Biochemist: The target is a SUI1 domain-containing protein from Cellvibrionales: MSSSRLVYSTDTHFPPPSPVARESLGIKGDTVIKISWQSKGRKAKGVTLLSGFHLSRTELRNLAKHLKRGCCTGGTIKNDQIEIQGDQRDKLIQLLTNMGFQTQKVGG

The starting minibinder is: SKEEIKRRIKEKSDAYDEYSLFLMLAMGLVEKFIAKNGAEKLPDEVIENIRQYILYLGQLAQQIKDLTIELRNQ

Predicted complex (target, then binder):
């Protein structure tokens, strides 16, 4: 009988766990998050659009909250897509990749 | 101060929501793997990663609870 699979720590600053790598499970995603930038004339900020999610409504809301916080900006959900204010493509690629999503820049 | 405690509660609550999502995503991948390959082939490192998510979430929940009590005692 082994209980060595769980390692207890007295450290109250336990570091966040890394996301599960999809490739280590042998699952190649049909789920590629498409990332595009849309500039609307003279709007200096524009919007970054994210699509291709296969998430529940609640999961998508929590993800959008996370992404907005990580980019320090506003955003909304429209038609199962996440819109983030400004050109946040590089930051969003970093955030999504850290969560185990594959990403692809589109139309840019 | 009360404002600092509230800020820490918010930070930890945000992290809890974030890593709850990560756990749900990881469990979805595990479900797909088991359906395709069988549970006996699930790598131990994946099981350990899920345990780490659960441990981290538990630590965050406890920290939020402790901070909430501290705030009430101000």
């Amino acid at each position: 009988m082994s209980s060595s699979r769980l390692v207890y720590s007295t450290d109250t600053h336990f570091p966040p766990p890394s996301p599960v790598a999809r490739e280590s499970l042998g699952i190649k995603g049909d789920t590629v998050i498409k990332i595009s930038w849309q500039s609307k004339g003279r709007k200096a900020k524009g919007v970054t659009l994210l699509s291709g999610f296969h998430l529940s409504r609640t999961e998508l809301r929590n993800l959008a909250k996370h992404l907005k916080r990580g980019c320090c900006t506003g955003g909304t959900i429209k038609n199962d897509q996440i819109e983030i204010q400004g050109d946040q493509r590089d930051k969003l690629i970093q955030l999504l990749t850290n969560m185990g999503f594959q990403t692809q820049k589109v139309g840019g | 101060s009360k404002e600092e405690i509230k800020r820490r509660i918010k930070e930890k609550s945000d992290a809890y929501d974030e890593y709850s999502l990560f756990l749900m995503l990881a469990m979805g991948l595990v479900e797909k793997f088991i359906a395709k390959n069988g549970a006996e082939k699930l790598p131990d490192e994946v099981i350990e990663n899920i345990r780490q998510y659960i441990l981290y979430l538990g630590q965050l929940a406890q920290q939020i609870k402790d901070l909430t009590i501290e705030l009430r005692n101000q």

Structural biologist: Every structure and binding effect here is computed rather than measured.

Biochemist: True or false: M24Q/K32E makes the design a weaker binder.

Structural biologist: True, it is predicted to become weaker. In binder helix 1, Met24 turns polar and Lys32 gives way to the opposite charge. Neither design can be placed reliably on the target, so contacts cannot explain the drop.

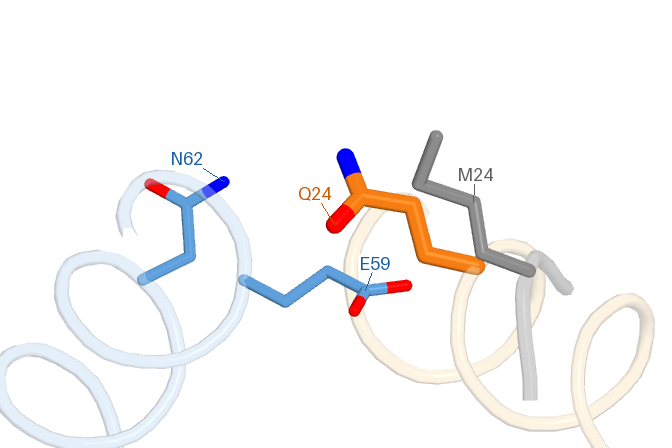
M24Q near target Glu59 and Asn62, with the old side chain gray, the new one orange and target residues blue. In every panel, a dashed line is a polar contact in that particular model; only those that persist from model to model count as bonds in the text.

Biochemist: Any binding benefit from L21P/Y53Q?

Structural biologist: None, it's a predicted liability. Proline may disrupt binder helix 1, while helix 2 loses an aromatic ring, but the binding arrangement remains uncertain.

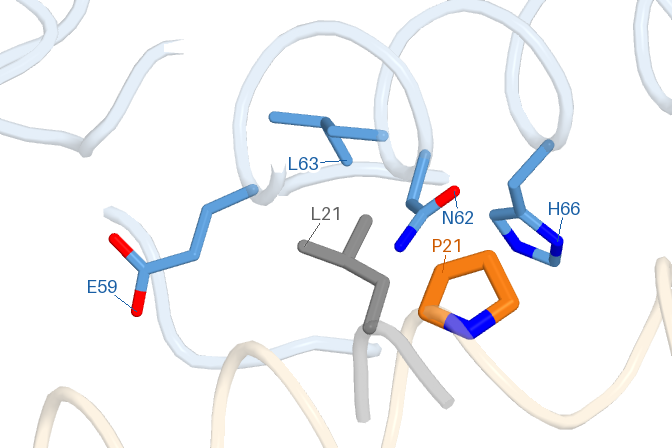
L21P with target Glu59, Asn62, Leu63 and His66.

Biochemist: Can you tell me whether V46A/Y53Q improves or worsens binding?

Structural biologist: Neither; the prediction looks neutral. On binder helix 2, Ala46 now grazes target Leu25 and Gln53 grazes target Val20, probably too lightly to help. The starting design remains the running best.

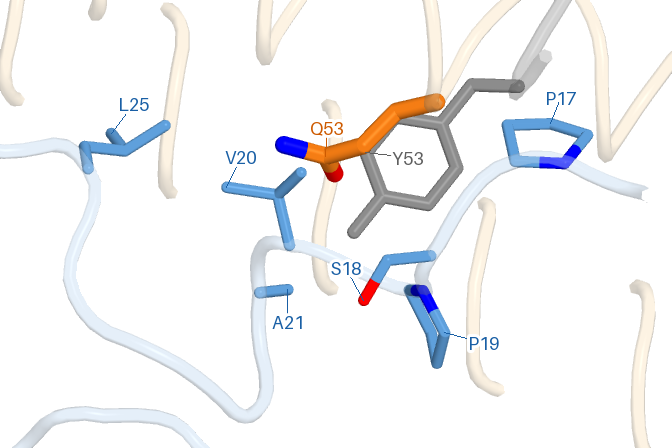
Y53Q with target Pro17 through Ala21, and Leu25.

Biochemist: True or false: L21Y/F33M weakens binding.

Structural biologist: True, as modelled. Binder helix 1 gains a ring at position 21 and loses one at 33, with no dependable interface to explain the result.

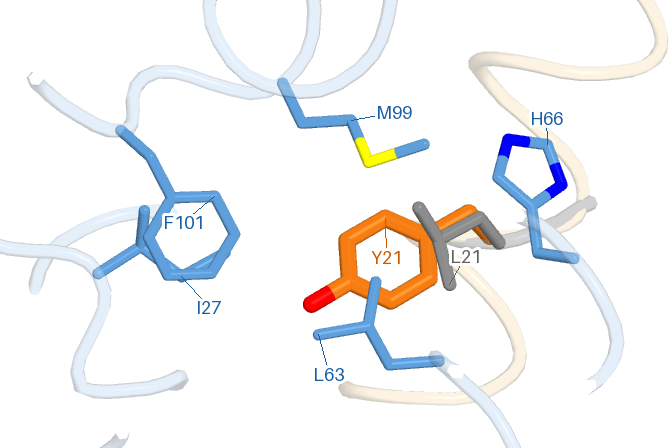
L21Y, with the old binder laid onto the new pose, near target Leu63, His66 and Met99.

Biochemist: Any benefit from Y19E/R51H?

Structural biologist: None, predicted binding worsens. Both substitutions, in helices 1 and 2 respectively, shift the binder toward negative charge, but its placement is too uncertain to suggest a cause.

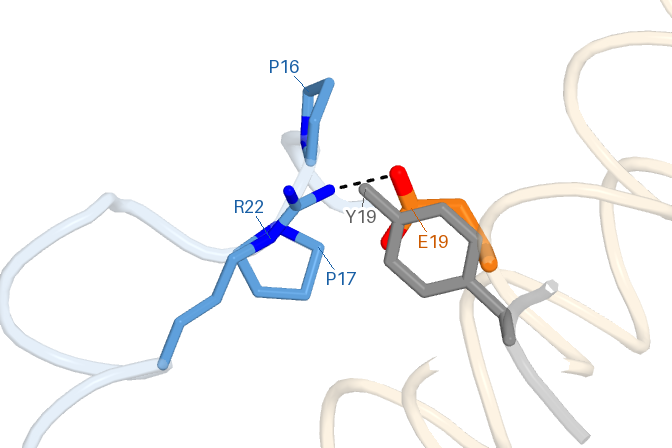
Y19E with target Pro16, Pro17 and Arg22.

Biochemist: Does F22Q/A26L improve or worsen binding?

Structural biologist: It greatly improves predicted binding and becomes the running best. Previously hard to place, the binder now has a defined interface: on helix 1, Gln22 rests against target Met99 and Leu26 brushes target Val20. Glutamine may fit where phenylalanine is too bulky, and leucine reaches farther than alanine, but I cannot credit either separately.

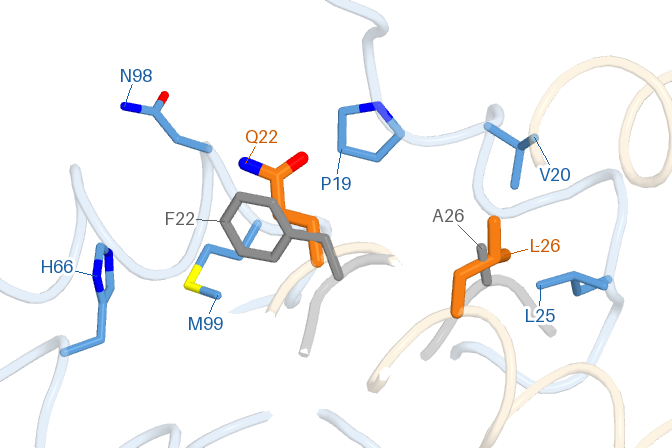
F22Q/A26L with target Val20, Asn98 and Met99.

Biochemist: On that background, true or false: L21Q/E45A weakens binding.

Structural biologist: True, and the predicted loss is large. Binder Leu21 nestles among target Asn62, Leu63, His66 and Met99; glutamine keeps only the latter two. On helix 2, Glu45 hydrogen-bonds to target Ser24, whereas alanine just skims target Val20. Binder Met24 and Leu25 also lose contact with target Glu59. Both poorer packing and the missing bond could contribute.

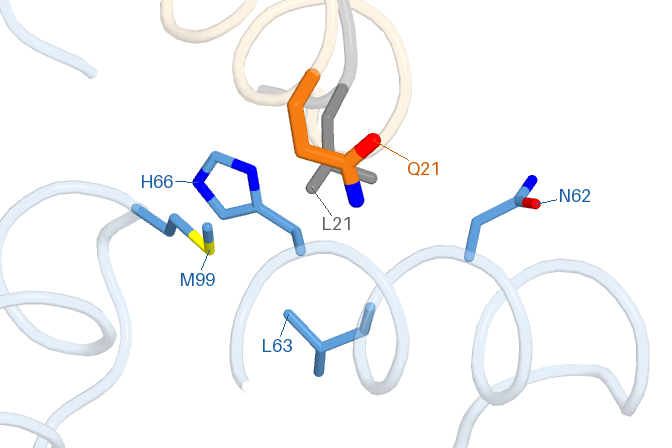
L21Q with target Asn62, Leu63, His66 and Met99.

Biochemist: Any binding benefit from M24E/V46I?

Structural biologist: No predicted benefit, no harm. Binder Met24 lies against target Glu59 and Asn62; glutamate keeps the first contact and hydrogen-bonds to the second. At binder position 46, the larger isoleucine adds target Val20 to valine's contact with target Leu25. However, binder Gln59 stops packing against target His13, perhaps offsetting the gains. Neither substitution is kept.

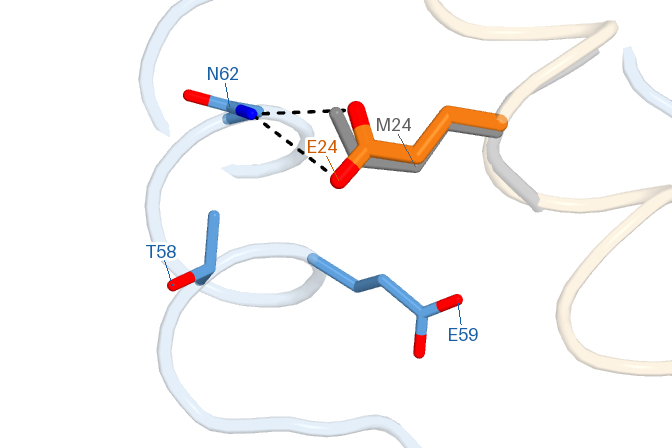
M24E with target Thr58, Glu59 and Asn62.

Biochemist: Can you tell me whether L29Y/N49H helps or hurts?

Structural biologist: It hurts predicted binding. Binder Tyr29 retains leucine's contacts with target Leu25 and Ile27, adding a hydrogen bond to the former's backbone. On helix 2, Asn49 bonds to the backbones of target Ser18 and Val20, but histidine keeps only the Ser18 bond. Binder Phe33 also loses target Leu25. The larger rings may disturb a close fit.

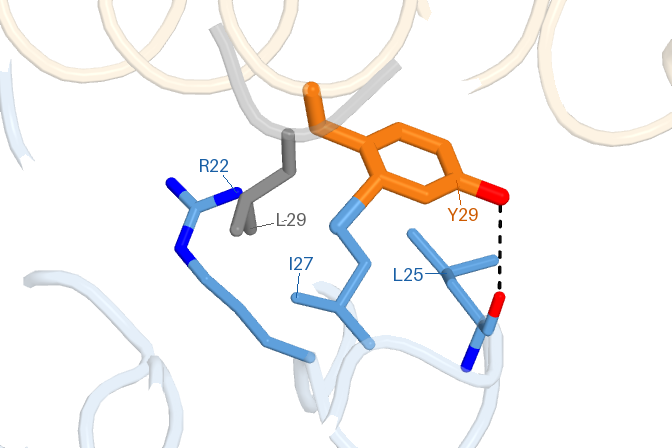
L29Y with target Arg22, Leu25 and Ile27.

Biochemist: True or false: R8Q/Y19E makes a weaker binder.

Structural biologist: True, far weaker by prediction, and the mutant no longer docks convincingly. Binder Arg8 has no consistent target contact, while Tyr19 lies against target Pro16 and Pro17. Aromatic rings pair well with prolines, so I suspect the loss of tyrosine, although this pair doesn't isolate it.

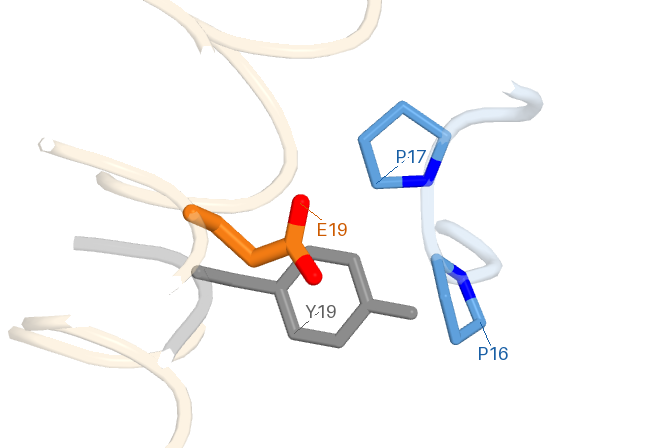
Y19E with target Pro16 and Pro17.

Biochemist: Any benefit from K12R/G28N?

Structural biologist: None, it's a computed liability. On binder helix 1, position 12 finds no lasting partner either way. Gly28 grazes target Glu59, and asparagine adds only faint contacts with target His54 and Leu55. Binder Leu25 loses its packing against target Glu59, so crowding at position 28 is one possibility.

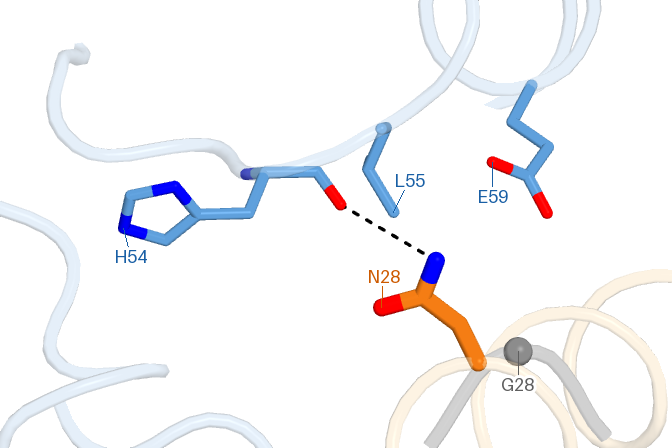
G28N with target His54, Leu55 and Glu59.

Biochemist: Does L21S/L29I improve or worsen binding?

Structural biologist: It sharply worsens predicted binding, leaving no trustworthy arrangement. In the running best, binder Leu21 fills the patch around target Leu63 and Met99, and binder Leu29 meets target Leu25 and Ile27. Serine is small and polar, and isoleucine branches closer to the backbone, so either could spoil that packing.

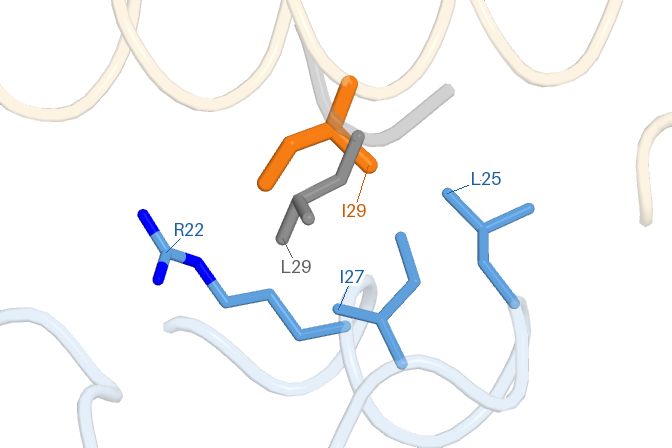
L29I with target Arg22, Leu25 and Ile27.

Biochemist: True or false: E45R/I54P weakens binding.

Structural biologist: False, it is predicted to bind more strongly and becomes the running best. Binder Arg45 hydrogen-bonds to target Ser24 just as glutamate does, and position 54 makes no persistent target contact before or after. The gains lie elsewhere: binder Glu18 meets target Met99, binder Gln22 bonds to the backbone of target Asn98, and the backbone of binder Leu25 bonds to target Arg22. Binder Val46 loses target Leu25. Proline might bend helix 2 and reseat the binder, but the substitutions' effects cannot be separated.

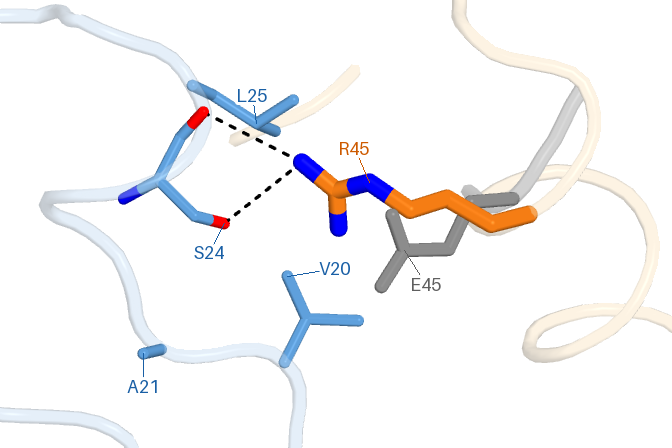
E45R with target Val20, Ala21, Ser24 and Leu25.

Biochemist: Any binding benefit from adding E18R/P43W?

Structural biologist: None, predicted binding falls. Binder Glu18 touches target His66 and Met99; arginine keeps only His66. In the binder's loop, replacing Pro43 with tryptophan trades target Leu25 for Ser24. A potentially repulsive approach between binder Lys10 and target Arg69 disappears, but losing hydrophobic partners may matter more.

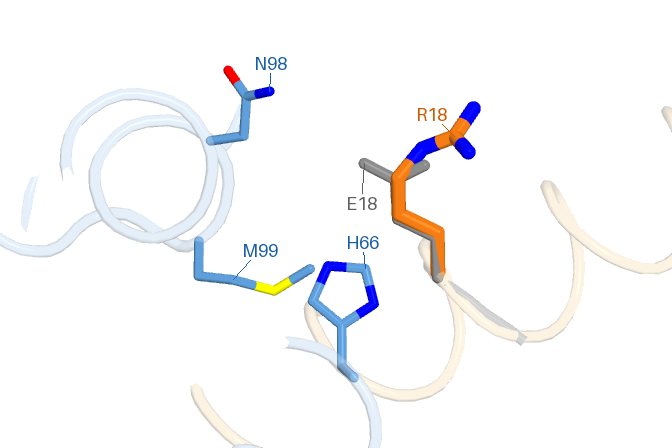
E18R with target His66, Asn98 and Met99.

Biochemist: Can you tell me whether D14N/Y19R improves or worsens binding?

Structural biologist: Neither; it is modelled as neutral and isn't kept. At binder position 14, a salt bridge to target Arg69 becomes a hydrogen bond. Binder Arg19 exchanges tyrosine's proline packing for a bond to the backbone of target Pro17. Binder Glu18 swaps target Met99 for a bond to Asn98, and binder Gln59 loses its bond to the backbone of target His13. New polar contacts may compensate, so the tyrosine appears replaceable here.

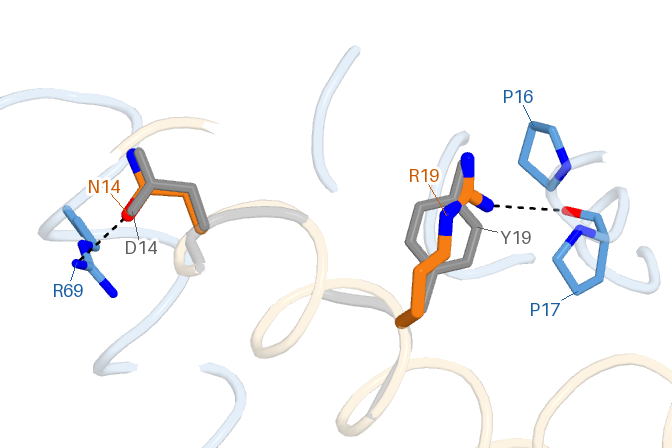
D14N/Y19R with target Pro16, Pro17 and Arg69.

Biochemist: True or false: Q22R/L29E makes a weaker binder.

Structural biologist: True, according to the prediction. Binder Arg22 preserves glutamine's contacts with target Asn98 and Met99. Binder Glu29 forms a salt bridge with target Arg22 and keeps target Ile27, but gives up leucine's packing against target Leu25. Binder Glu18 and Leu25 both lose target Met99, and the latter's backbone bond to target Arg22 goes too. New packing elsewhere, against target Ala21 and Leu25, apparently cannot compensate.

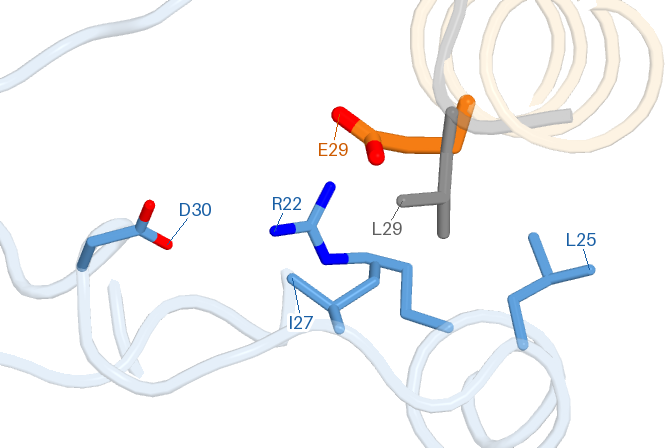
L29E with target Arg22, Leu25, Ile27 and Asp30.

Biochemist: Any benefit from L26Y/Q63L?

Structural biologist: None, it's a large predicted liability. Binder Tyr26 contacts target Val20 as leucine does. On helix 2, Gln63 hydrogen-bonds to the backbone of target Thr10, whereas leucine sits against charged target Asp11, plausibly a poor match. Binder Val46 regains target Leu25, but the backbone bond from binder Leu25 to target Arg22 disappears. Either substitution could be responsible.

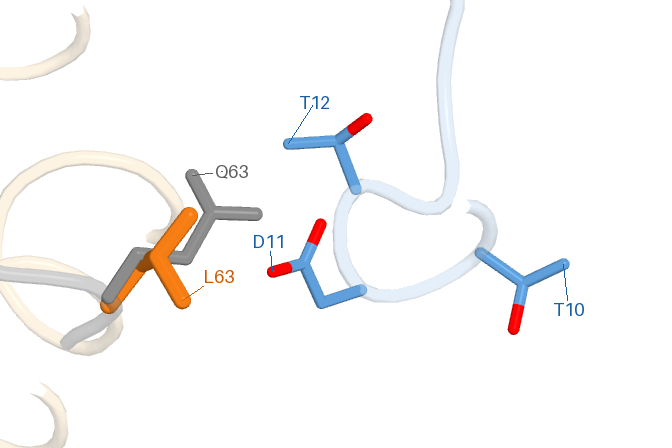
Q63L with target Thr10, Asp11 and Thr12.

Biochemist: Which design is best overall?

Structural biologist: The one carrying F22Q/A26L/E45R/I54P, with a confidently modelled interface and far better predicted binding than the start: SKEEIKRRIKEKSDAYDEYSLQLMLLMGLVEKFIAKNGAEKLPDRVIENIRQYPLYLGQLAQQIKDLTIELRNQ

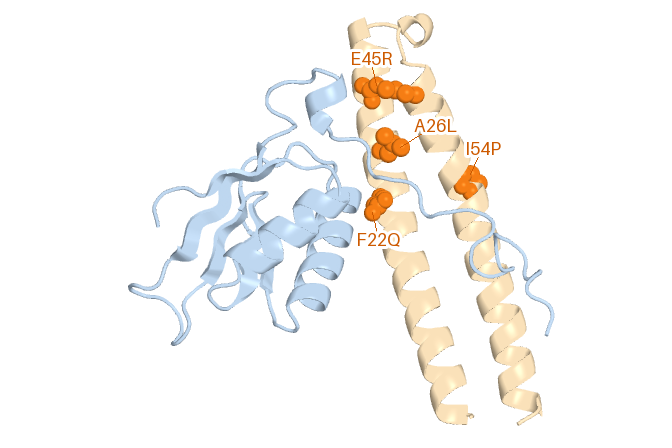
The final complex, with the target pale blue, the binder pale orange and side chains that differ from the start as orange spheres.

Biochemist: So what does this target want from a binder?

Structural biologist: The predictions favor a hydrophobic face on helix 1. Binder Leu21 and Leu25 cover the patch containing target Leu55, Leu63, Met99 and Phe101, while binder Leu26, Leu29 and Phe33 cover target Val20, Leu25 and Ile27. Alongside, binder Glu18 and Gln22 rest against target Met99, and binder Asp14 and Asp17 pair with target Arg69, though the charge at 14 may be dispensable.

The target's proline-rich loop offers rings for binder Tyr19, Tyr53 and Tyr56 to lie against, and exposed backbone for the amides of binder Asn49, Gln59 and Gln63. The predictions also favor binder Gln22 with Leu26, and Arg45 with Pro54, as pairs.

They disfavor mutants with polar replacements for binder Leu21, glutamate at 19 or 29, tyrosine at 26 or 29, or leucine at 63. Since every substitution comes with a partner, these individual preferences remain inferences.